User: What surface does this nanobody cover on its target, a bacterial YXWGXW repeat-containing protein?

Target: MPRLAAALLLFALAGGACARQALVPAPPPRLAVEVPPPAPGPEYTWLPGHWEWTGRRYAWTPGRWVQAPPGAEWEDGRWLKRPRGWIWLPGHWR

Starting nanobody: QVQLVESGGGLAKPGGSLRLSCVATGTIHKIILSGWYRQAPGKDRELVAEILLLGNTSYADSVKGRFTISRDDAKNAVYLQMSDLKSEDTAVYYCNIDVLLSDDPDDEPKSYWGQGTRVTVSS

Here is the predicted structure of the unmutated complex.
């Protein structure tokens, strides 16, 4: 097993900041308009991009093509408005 | 219909500990936000601690380092461990839980409140 693959996995794990959640006092910006690139194949589902809270600002996380689990349908994530701010409900397969 | 059952309140001495529990009954798809509030006589209700869907917590300055909020999604329960209790912690404590009742993408969160449990800290 090449040692370079292990290093790449460590970088992916270090990006765990994407799991951060907060009750954000400001609303998310309007959704960016995306033009998906061509699908890599017929089994792919487009997961739309979304605004992510970084801890200090909203940042756009671009959409991507993924292979869906058999029989699964993607449910988009959404920002839920609550009295004290906005909370991100992550997307999931249903 | 969701109902919250609170327990664990009562009388404590300064420096003592209590553990408040809040268990939601009924059908719940997902708890998205939970918190403990308190109201002392003659004062407005204030947020004490909250815990978000993914486990992030926040606390009022007056209780940081002394109180710990936690959740158990298998039991639909929210807890407040109160340590190093002080007389100023005397209040009625209320559990608040925001939930999604279903997996319907059009469903909006609903908020539920407990009946309140009294905590009295006196020498």
């Amino acid at each position: 097993m090449p040692r370079l693959a292990a290093a790449l996995l460590l970088f992916a794990l270090a990006g765990g900041a994407c799991a951060r959640q907060a009750l954000v006092p400001a609303p998310p910006p309007r959704l960016a308009v995306e033009v998906p690139p061509p699908a890599p194949g017929p089994e792919y589902t487009w997961l739309p991009g979304h605004w992510e809270w970084t801890g200090r600002r909203y940042a756009w996380t671009p959409g991507r093509w993924v292979q869906a689990p058999p029989g699964a349908e993607w449910e988009d994530g959404r920002w839920l408005k609550r009295p004290r701010g906005w909370i991100w409900l992550p997307g999931h397969w249903r | 219909q969701v109902q919250l059952v609170e327990s664990g309140g009562g009388l404590a001495k300064p420096g003592g500990s209590l553990r408040l529990s809040c268990v939601a009954t009924g059908t719940i798809h997902k708890i998205i936000l939970s918190g403990w509030y308190r109201q002392a006589p003659g004062k407005d209700r204030e947020l004490v601690a909250e815990i978000l869907l993914l486990g992030n917590t926040s606390y009022a300055d007056s209780v940081k380092g002394r109180f710990t909020i936690s959740r158990d999604d298998a039991k639909n329960a929210v807890y407040l461990q109160m340590s190093d209790l002080k007389s100023e912690d005397t209040a009625v404590y209320y559990c608040n839980i925001d939930v999604l009742l279903s997996d319907d993408p059009d469903d909006e969160p609903k908020s539920y409140w407990g009946q309140g449990t009294r905590v009295t800290v006196s020498s």

Reply: It covers strands where the target's hydrophobic Leu80, Ile87 and Leu89 lie among charged Glu75, Arg78 and Arg82, plus loops carrying Arg84 and Gln21 to Leu23. Numbering is sequential along each chain, not by antibody convention. Every structure and outcome here is predicted; none is measured.

User: What does the first round, N56E with P109V, do?

Reply: The pair is expected to reduce affinity greatly. In the starting binder, CDR2's Asn56 hydrogen-bonds to the backbone of target Gln21, and CDR3's Pro109 rests against target Leu80 and Arg82. The variant has no reliable placement, and neither substitution can be singled out. The starting design remains the template, the best design so far.

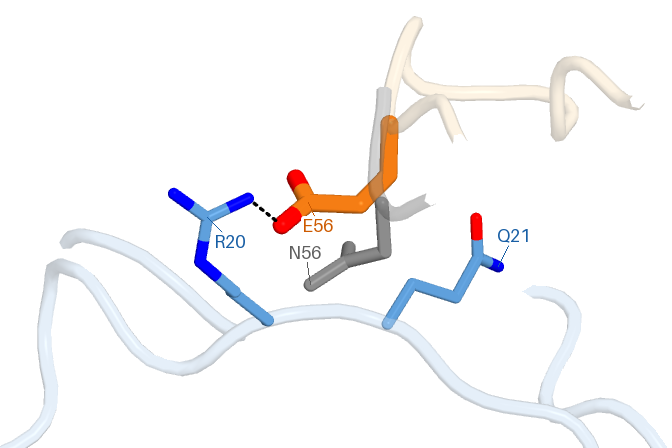
N56E beside target Arg20 and Gln21, with the old side chain gray, the new one orange and target residues blue. These views use one predicted model apiece and draw its polar contacts as dashes; some don't hold up in repeat predictions, and the text doesn't count them.

User: How about L54I with P105L?

Reply: Predicted binding is far weaker, so both are dropped. Leu54 in CDR2 touches target Gln21 and bonds to it through its own backbone, while Pro105 in CDR3 meets target Glu75. Isoleucine branches closer to the backbone and might disturb that bond, but the variant's position is too uncertain to tell.

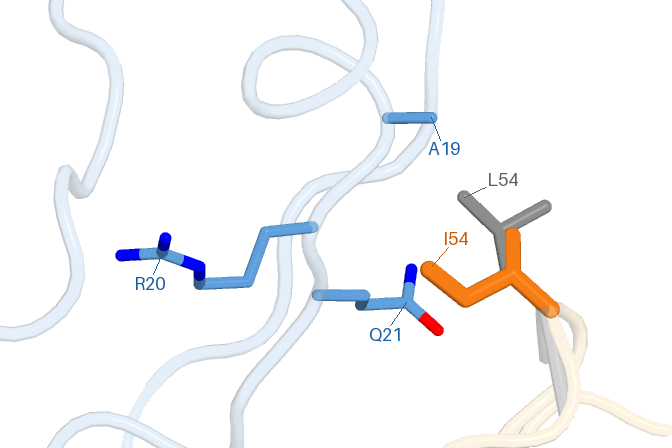
L54I overlaid on the template's pose, near target Ala19, Arg20 and Gln21.

User: And L52N alone?

Reply: It is predicted to be very harmful. The binder's Leu52, in CDR2, nestles among target Gln21, Ala22, Leu23 and Ile87. Asparagine is similar in size but polar, probably a poor match for this largely nonpolar spot, and no convincing complex emerges. Leucine stays.

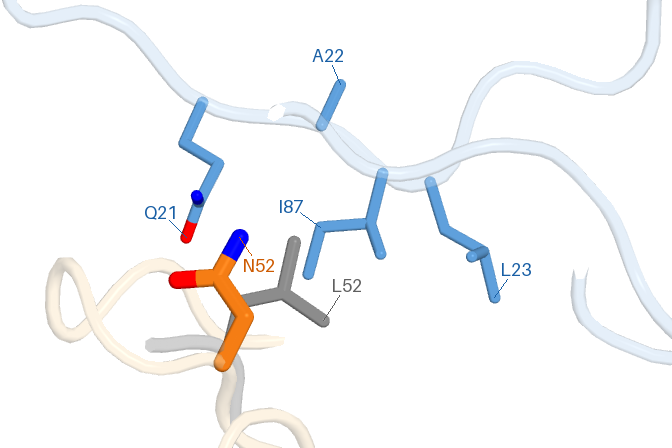
L52N overlaid on the template's pose, among target Gln21, Ala22, Leu23 and Ile87.

User: What happens with L54H?

Reply: This variant is expected to be a much weaker binder and is set aside. Leucine's contact and backbone bond with target Gln21 give way to an uncertain arrangement. A flat, polar ring may fit here less well than an aliphatic side chain.

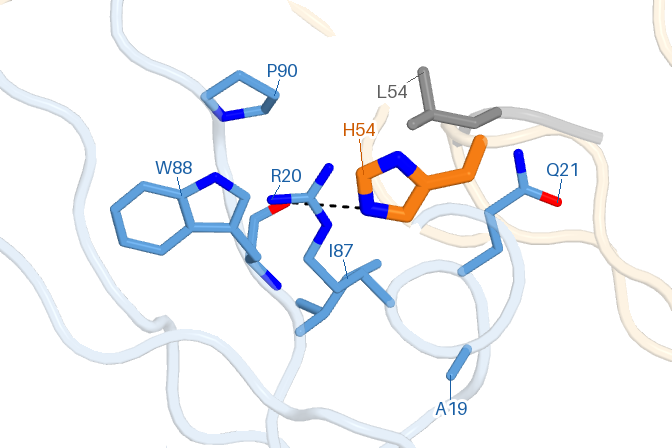
L54H with nearby target residues, including Gln21, Ile87 and Pro90.

User: What about its neighbor, L53Y?

Reply: L53Y is predicted to boost binding. This CDR2 position keeps its backbone bond to target Gln21 and its contact with Leu89, and now also reaches target Pro90. The broader ring plausibly covers more nonpolar surface, and aromatic rings often pair well with proline. Tyr53 joins the template.

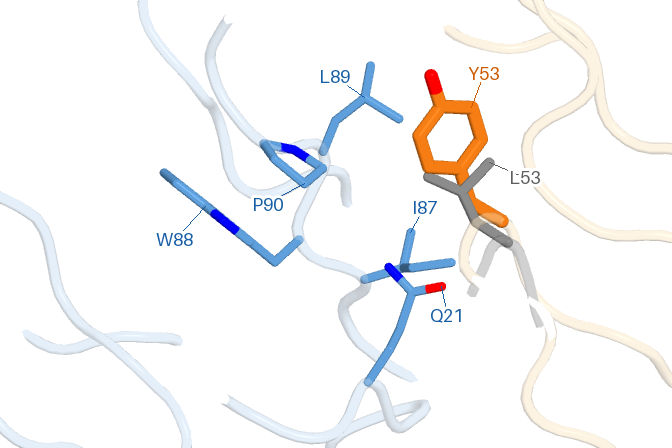
L53Y with target Gln21 and Ile87 through Pro90.

User: What do H29Y and N56Y do together?

Reply: They are expected to enhance affinity, and both carry forward. In CDR1, His29 has no consistent partner, whereas Tyr29 lies against target Glu75 and hydrogen-bonds to it. The template's Asn56 touches only target Gln21, while Tyr56 spans Arg20 too. The binder's Lys30 also gains a hydrogen bond to target His92. Either tyrosine, or both, could be responsible.

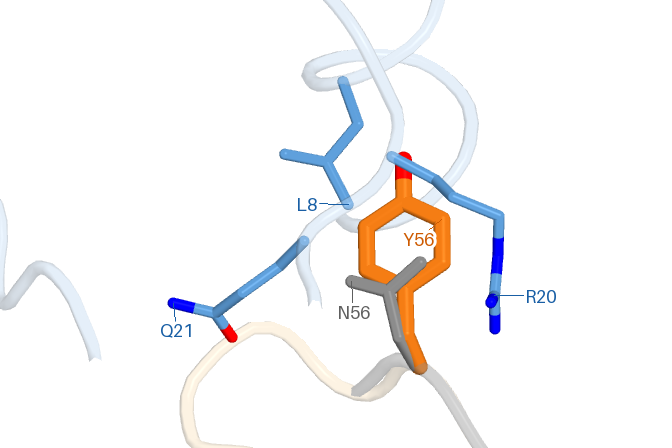
N56Y near target Arg20 and Gln21, with the earlier binder overlaid on the new pose.

User: How does L54V with D103M fare?

Reply: The pair is predicted to diminish binding sharply and is discarded. The template's Leu54 contacts target Gln21 and Pro90, and CDR3's Asp103 forms a salt bridge with target Arg94. Valine has less reach and methionine has no charge, so either might matter, but there is no dependable bound structure to inspect.

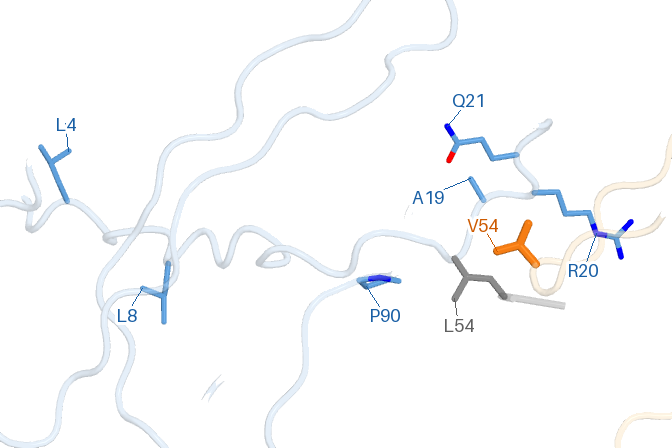
L54V with nearby target residues, including Arg20, Gln21 and Pro90.

User: And L52Q with D107W?

Reply: Predicted binding is much weaker, leaving the template unchanged. Its Leu52 sits against target Gln21, Ala22 and Ile87, and the backbone of CDR3's Asp107 bonds to target Arg78. The variant cannot be placed with confidence. Glutamine may repeat the polarity problem of L52N, though the bulky tryptophan could contribute.

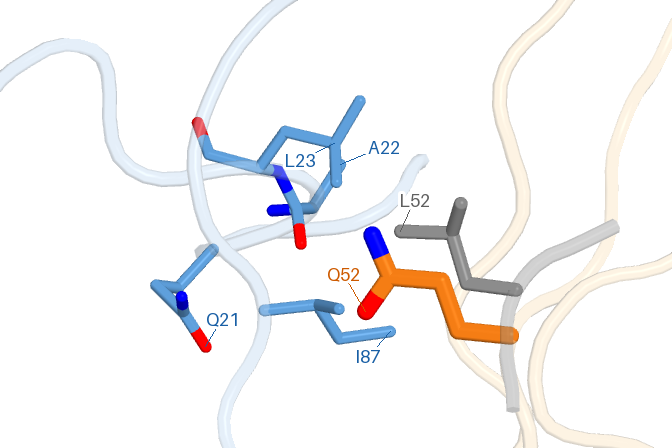
L52Q among target Gln21, Ala22, Leu23 and Ile87.

User: What does D98E do?

Reply: It is expected to reduce affinity, so the template keeps aspartate. Either acid at this CDR3 position touches target Arg82 and forms a salt bridge with it. However, the binder's Asp107 loses its backbone bond to target Arg78, suggesting that fitting in the longer side chain shifts the loop.

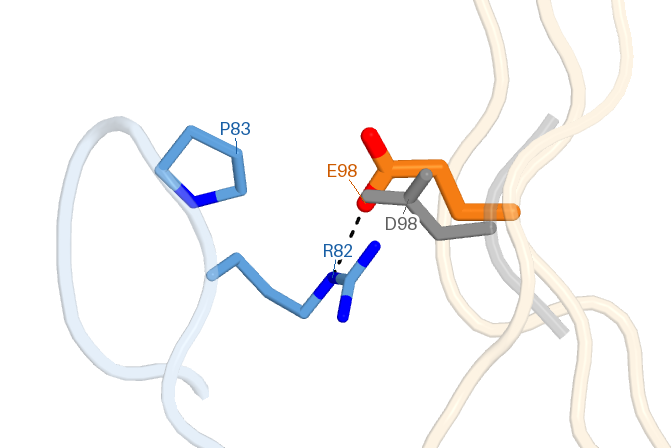
D98E beside target Arg82 and Pro83.

User: And D98P, at the same position?

Reply: Proline is predicted to be severely harmful and is not kept. It cannot replace aspartate's salt bridge to target Arg82, and it constrains the backbone. Either effect might explain why no clear binding arrangement appears.

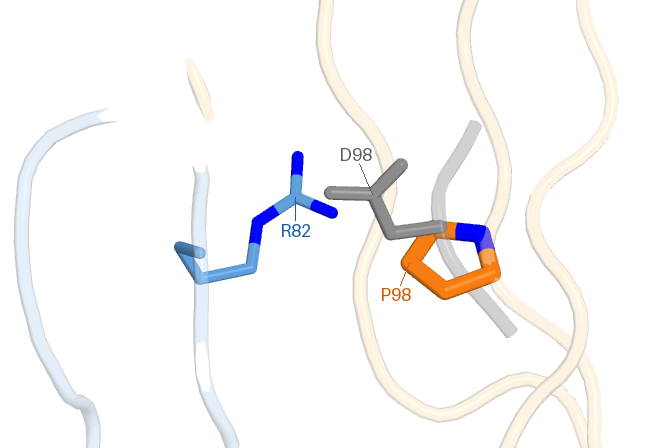
D98P beside target Arg82.

User: What comes of L100Q?

Reply: The variant is expected to be a weaker binder. Leu100 in CDR3 only grazes target Arg78, Leu80 and Leu89. Glutamine hydrogen-bonds to Arg78, and the binder's Pro105 moves against that arginine, but the backbones of Pro105 and Asp107 both lose their bonds to it. The binder's Tyr29 also loses its packing with target Glu75. The new bond apparently costs more than it supplies, and leucine stays.

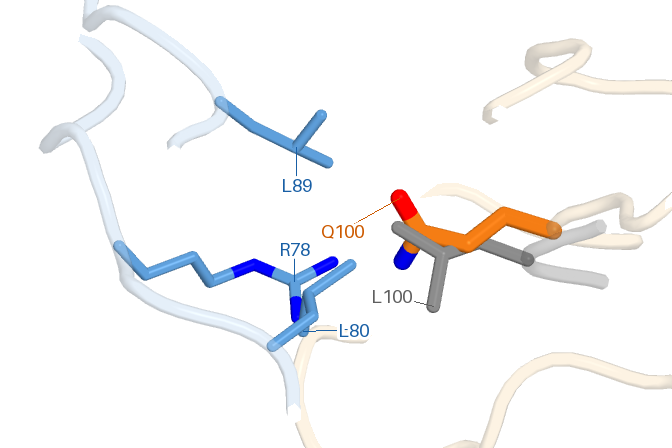
L100Q with target Arg78, Leu80 and Leu89.

User: How about Y56E?

Reply: It is predicted to be harmless, with binding about unchanged. Like tyrosine, glutamate lies along target Arg20 and Gln21. It adds a salt bridge to Arg20, while the binder's Thr57 loses its backbone bond to that residue. The two effects may cancel, and the template retains Tyr56.

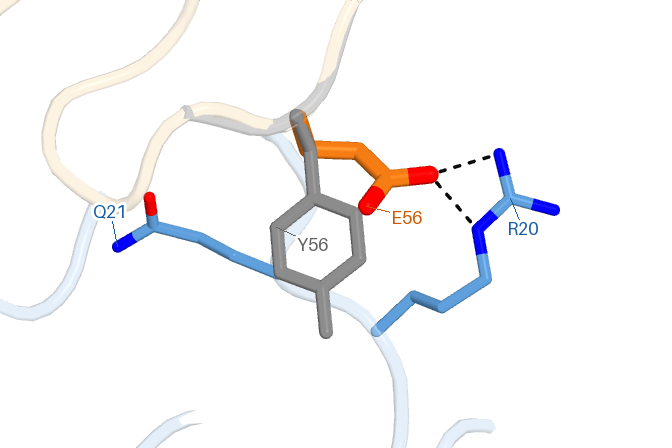
Y56E near target Arg20 and Gln21, with the earlier binder overlaid on the new pose.

User: What is the result of G55T?

Reply: A large reduction in affinity is expected, so glycine stays. Gly55 in CDR2 has no lasting contact with the target, and the variant has no trustworthy placement, so contacts do not explain this. The loop may need a backbone shape that glycine adopts more readily than threonine.

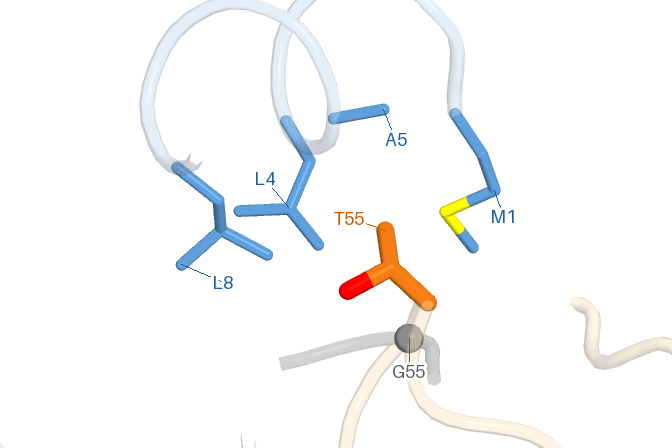
G55T overlaid on the template's pose, near target Met1, Leu4, Ala5 and Leu8.

User: What about L52F with Y53D?

Reply: Together they are predicted to diminish binding greatly, and neither is adopted. The template's Leu52 fits against target Gln21, Ala22 and Ile87, and its Tyr53 covers target Leu89 and Pro90. Phenylalanine may crowd the first site, while aspartate would bring charge to the nonpolar second. With the variant's position unresolved, both remain guesses.

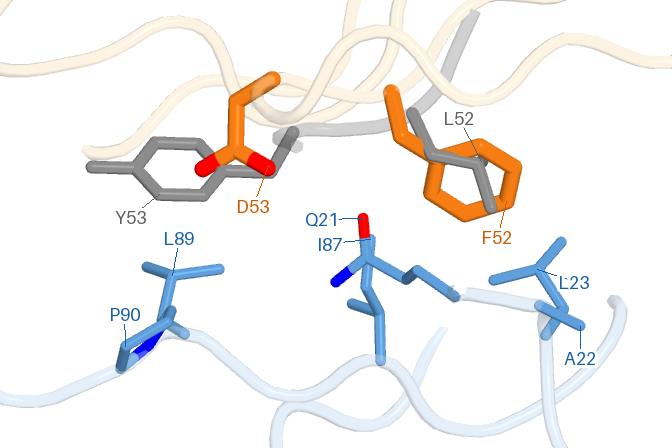
L52F and Y53D overlaid on the template's pose, near target Gln21 to Leu23, Ile87, Leu89 and Pro90.

User: How does a round with D98E and P109G go?

Reply: Predicted binding is stronger, and both enter the template. Glu98 keeps the salt bridge to target Arg82. Pro109 leans on target Leu80 and Arg82, whereas Gly109 merely brushes Arg82, but the binder's Glu108 gains a backbone bond to that arginine. Since D98E alone is predicted to harm the same template, P109G makes the difference, perhaps by freeing CDR3 to settle around the longer acid. Its effect without Glu98 is unknown.

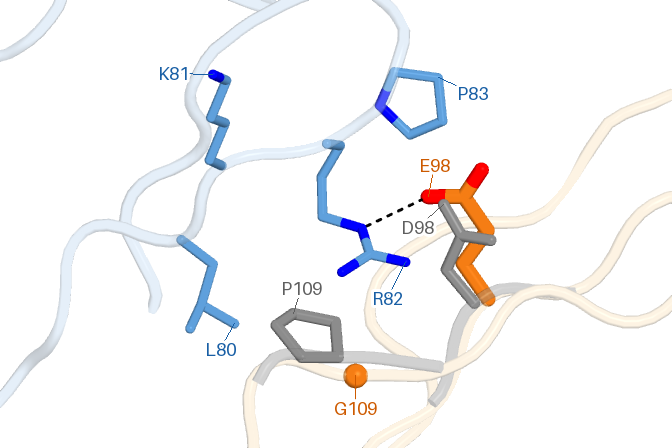
D98E and P109G beside target Leu80 through Pro83.

User: What does E98L do?

Reply: It is expected to reduce affinity drastically, so glutamate stays. Leucine offers bulk but cannot form the salt bridge with target Arg82, and no well-defined complex results. Together with D98P, this suggests that the negative charge matters.

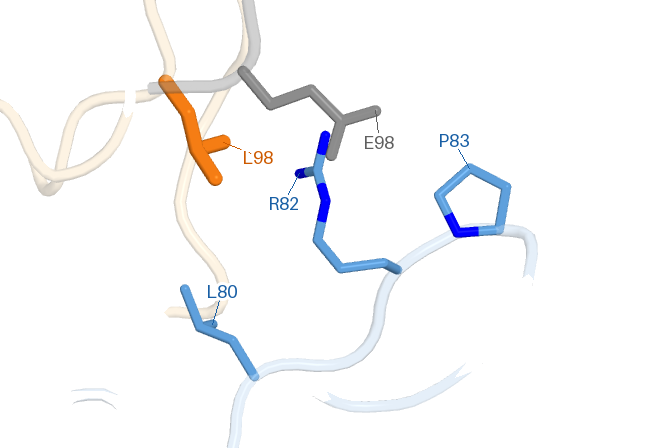
E98L near target Leu80, Arg82 and Pro83.

User: And Y53I with D104F?

Reply: This is expected to be a far weaker binder, and the template stands. Ile53 touches target Ile87 and Leu89 but lacks tyrosine's Pro90 contact and backbone bond to Gln21. CDR3 position 104 only skims target Arg78 either way. Although the binder's Tyr56 gains contact with target Ala22, its Tyr29 and Lys30 lose their polar links to target Glu75, and Lys30 its bond to His92. The contacts point toward Y53I without isolating it.

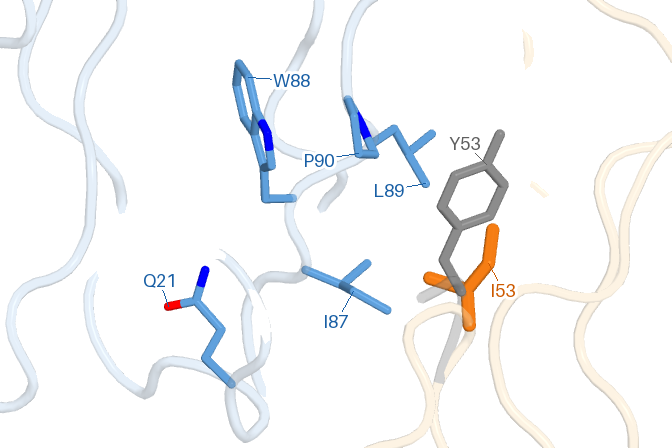
Y53I with target Gln21 and Ile87 through Pro90.

User: Which design is best overall?

Reply: The one carrying H29Y, L53Y, N56Y, D98E and P109G. Its predicted binding is much stronger than the starting design's, and its interface is modelled with confidence.

Final nanobody: QVQLVESGGGLAKPGGSLRLSCVATGTIYKIILSGWYRQAPGKDRELVAEILYLGYTSYADSVKGRFTISRDDAKNAVYLQMSDLKSEDTAVYYCNIEVLLSDDPDDEGKSYWGQGTRVTVSS

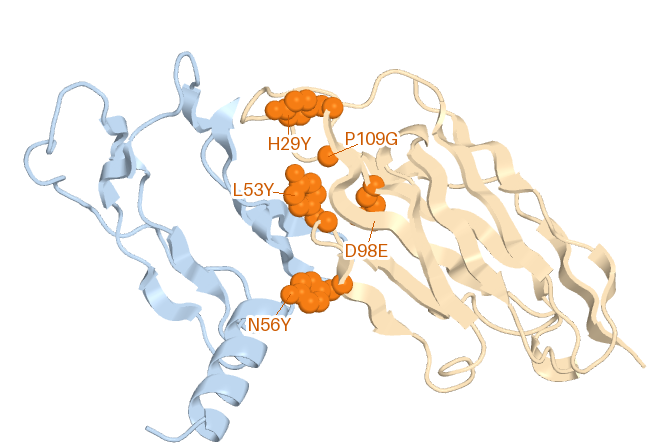
The whole final complex, with the target pale blue, the binder pale orange and side chains that differ from the start as orange spheres.

User: What does this target want from a binder?

Reply: The predictions favor a nonpolar center bordered by complementary charges. The binder's Ile32 and Leu100 cover target Leu80, its Leu52 meets target Ala22 and Ile87, and an aromatic Tyr53 spans target Leu89 and Pro90. CDR2 also holds target Arg20 and Gln21 through backbone bonds, and fares best with Leu54 and Gly55 intact. Position 56 accepts tyrosine or glutamate.

Around that center, the favored design sets acids at binder positions 50, 98 and 103 against target Arg84, Arg82 and Arg94, respectively. Its Tyr29 and Lys30 engage target Glu75, and Lys30 also reaches target His92. Glutamate at 98 is favored when glycine at 109 accompanies it.

The predictions argue against polar side chains at binder position 52, replacing Leu54 or Gly55, and removing the charge at 98. They also caution against new side-chain bonds that come at the expense of CDR3's backbone bonds to target Arg78.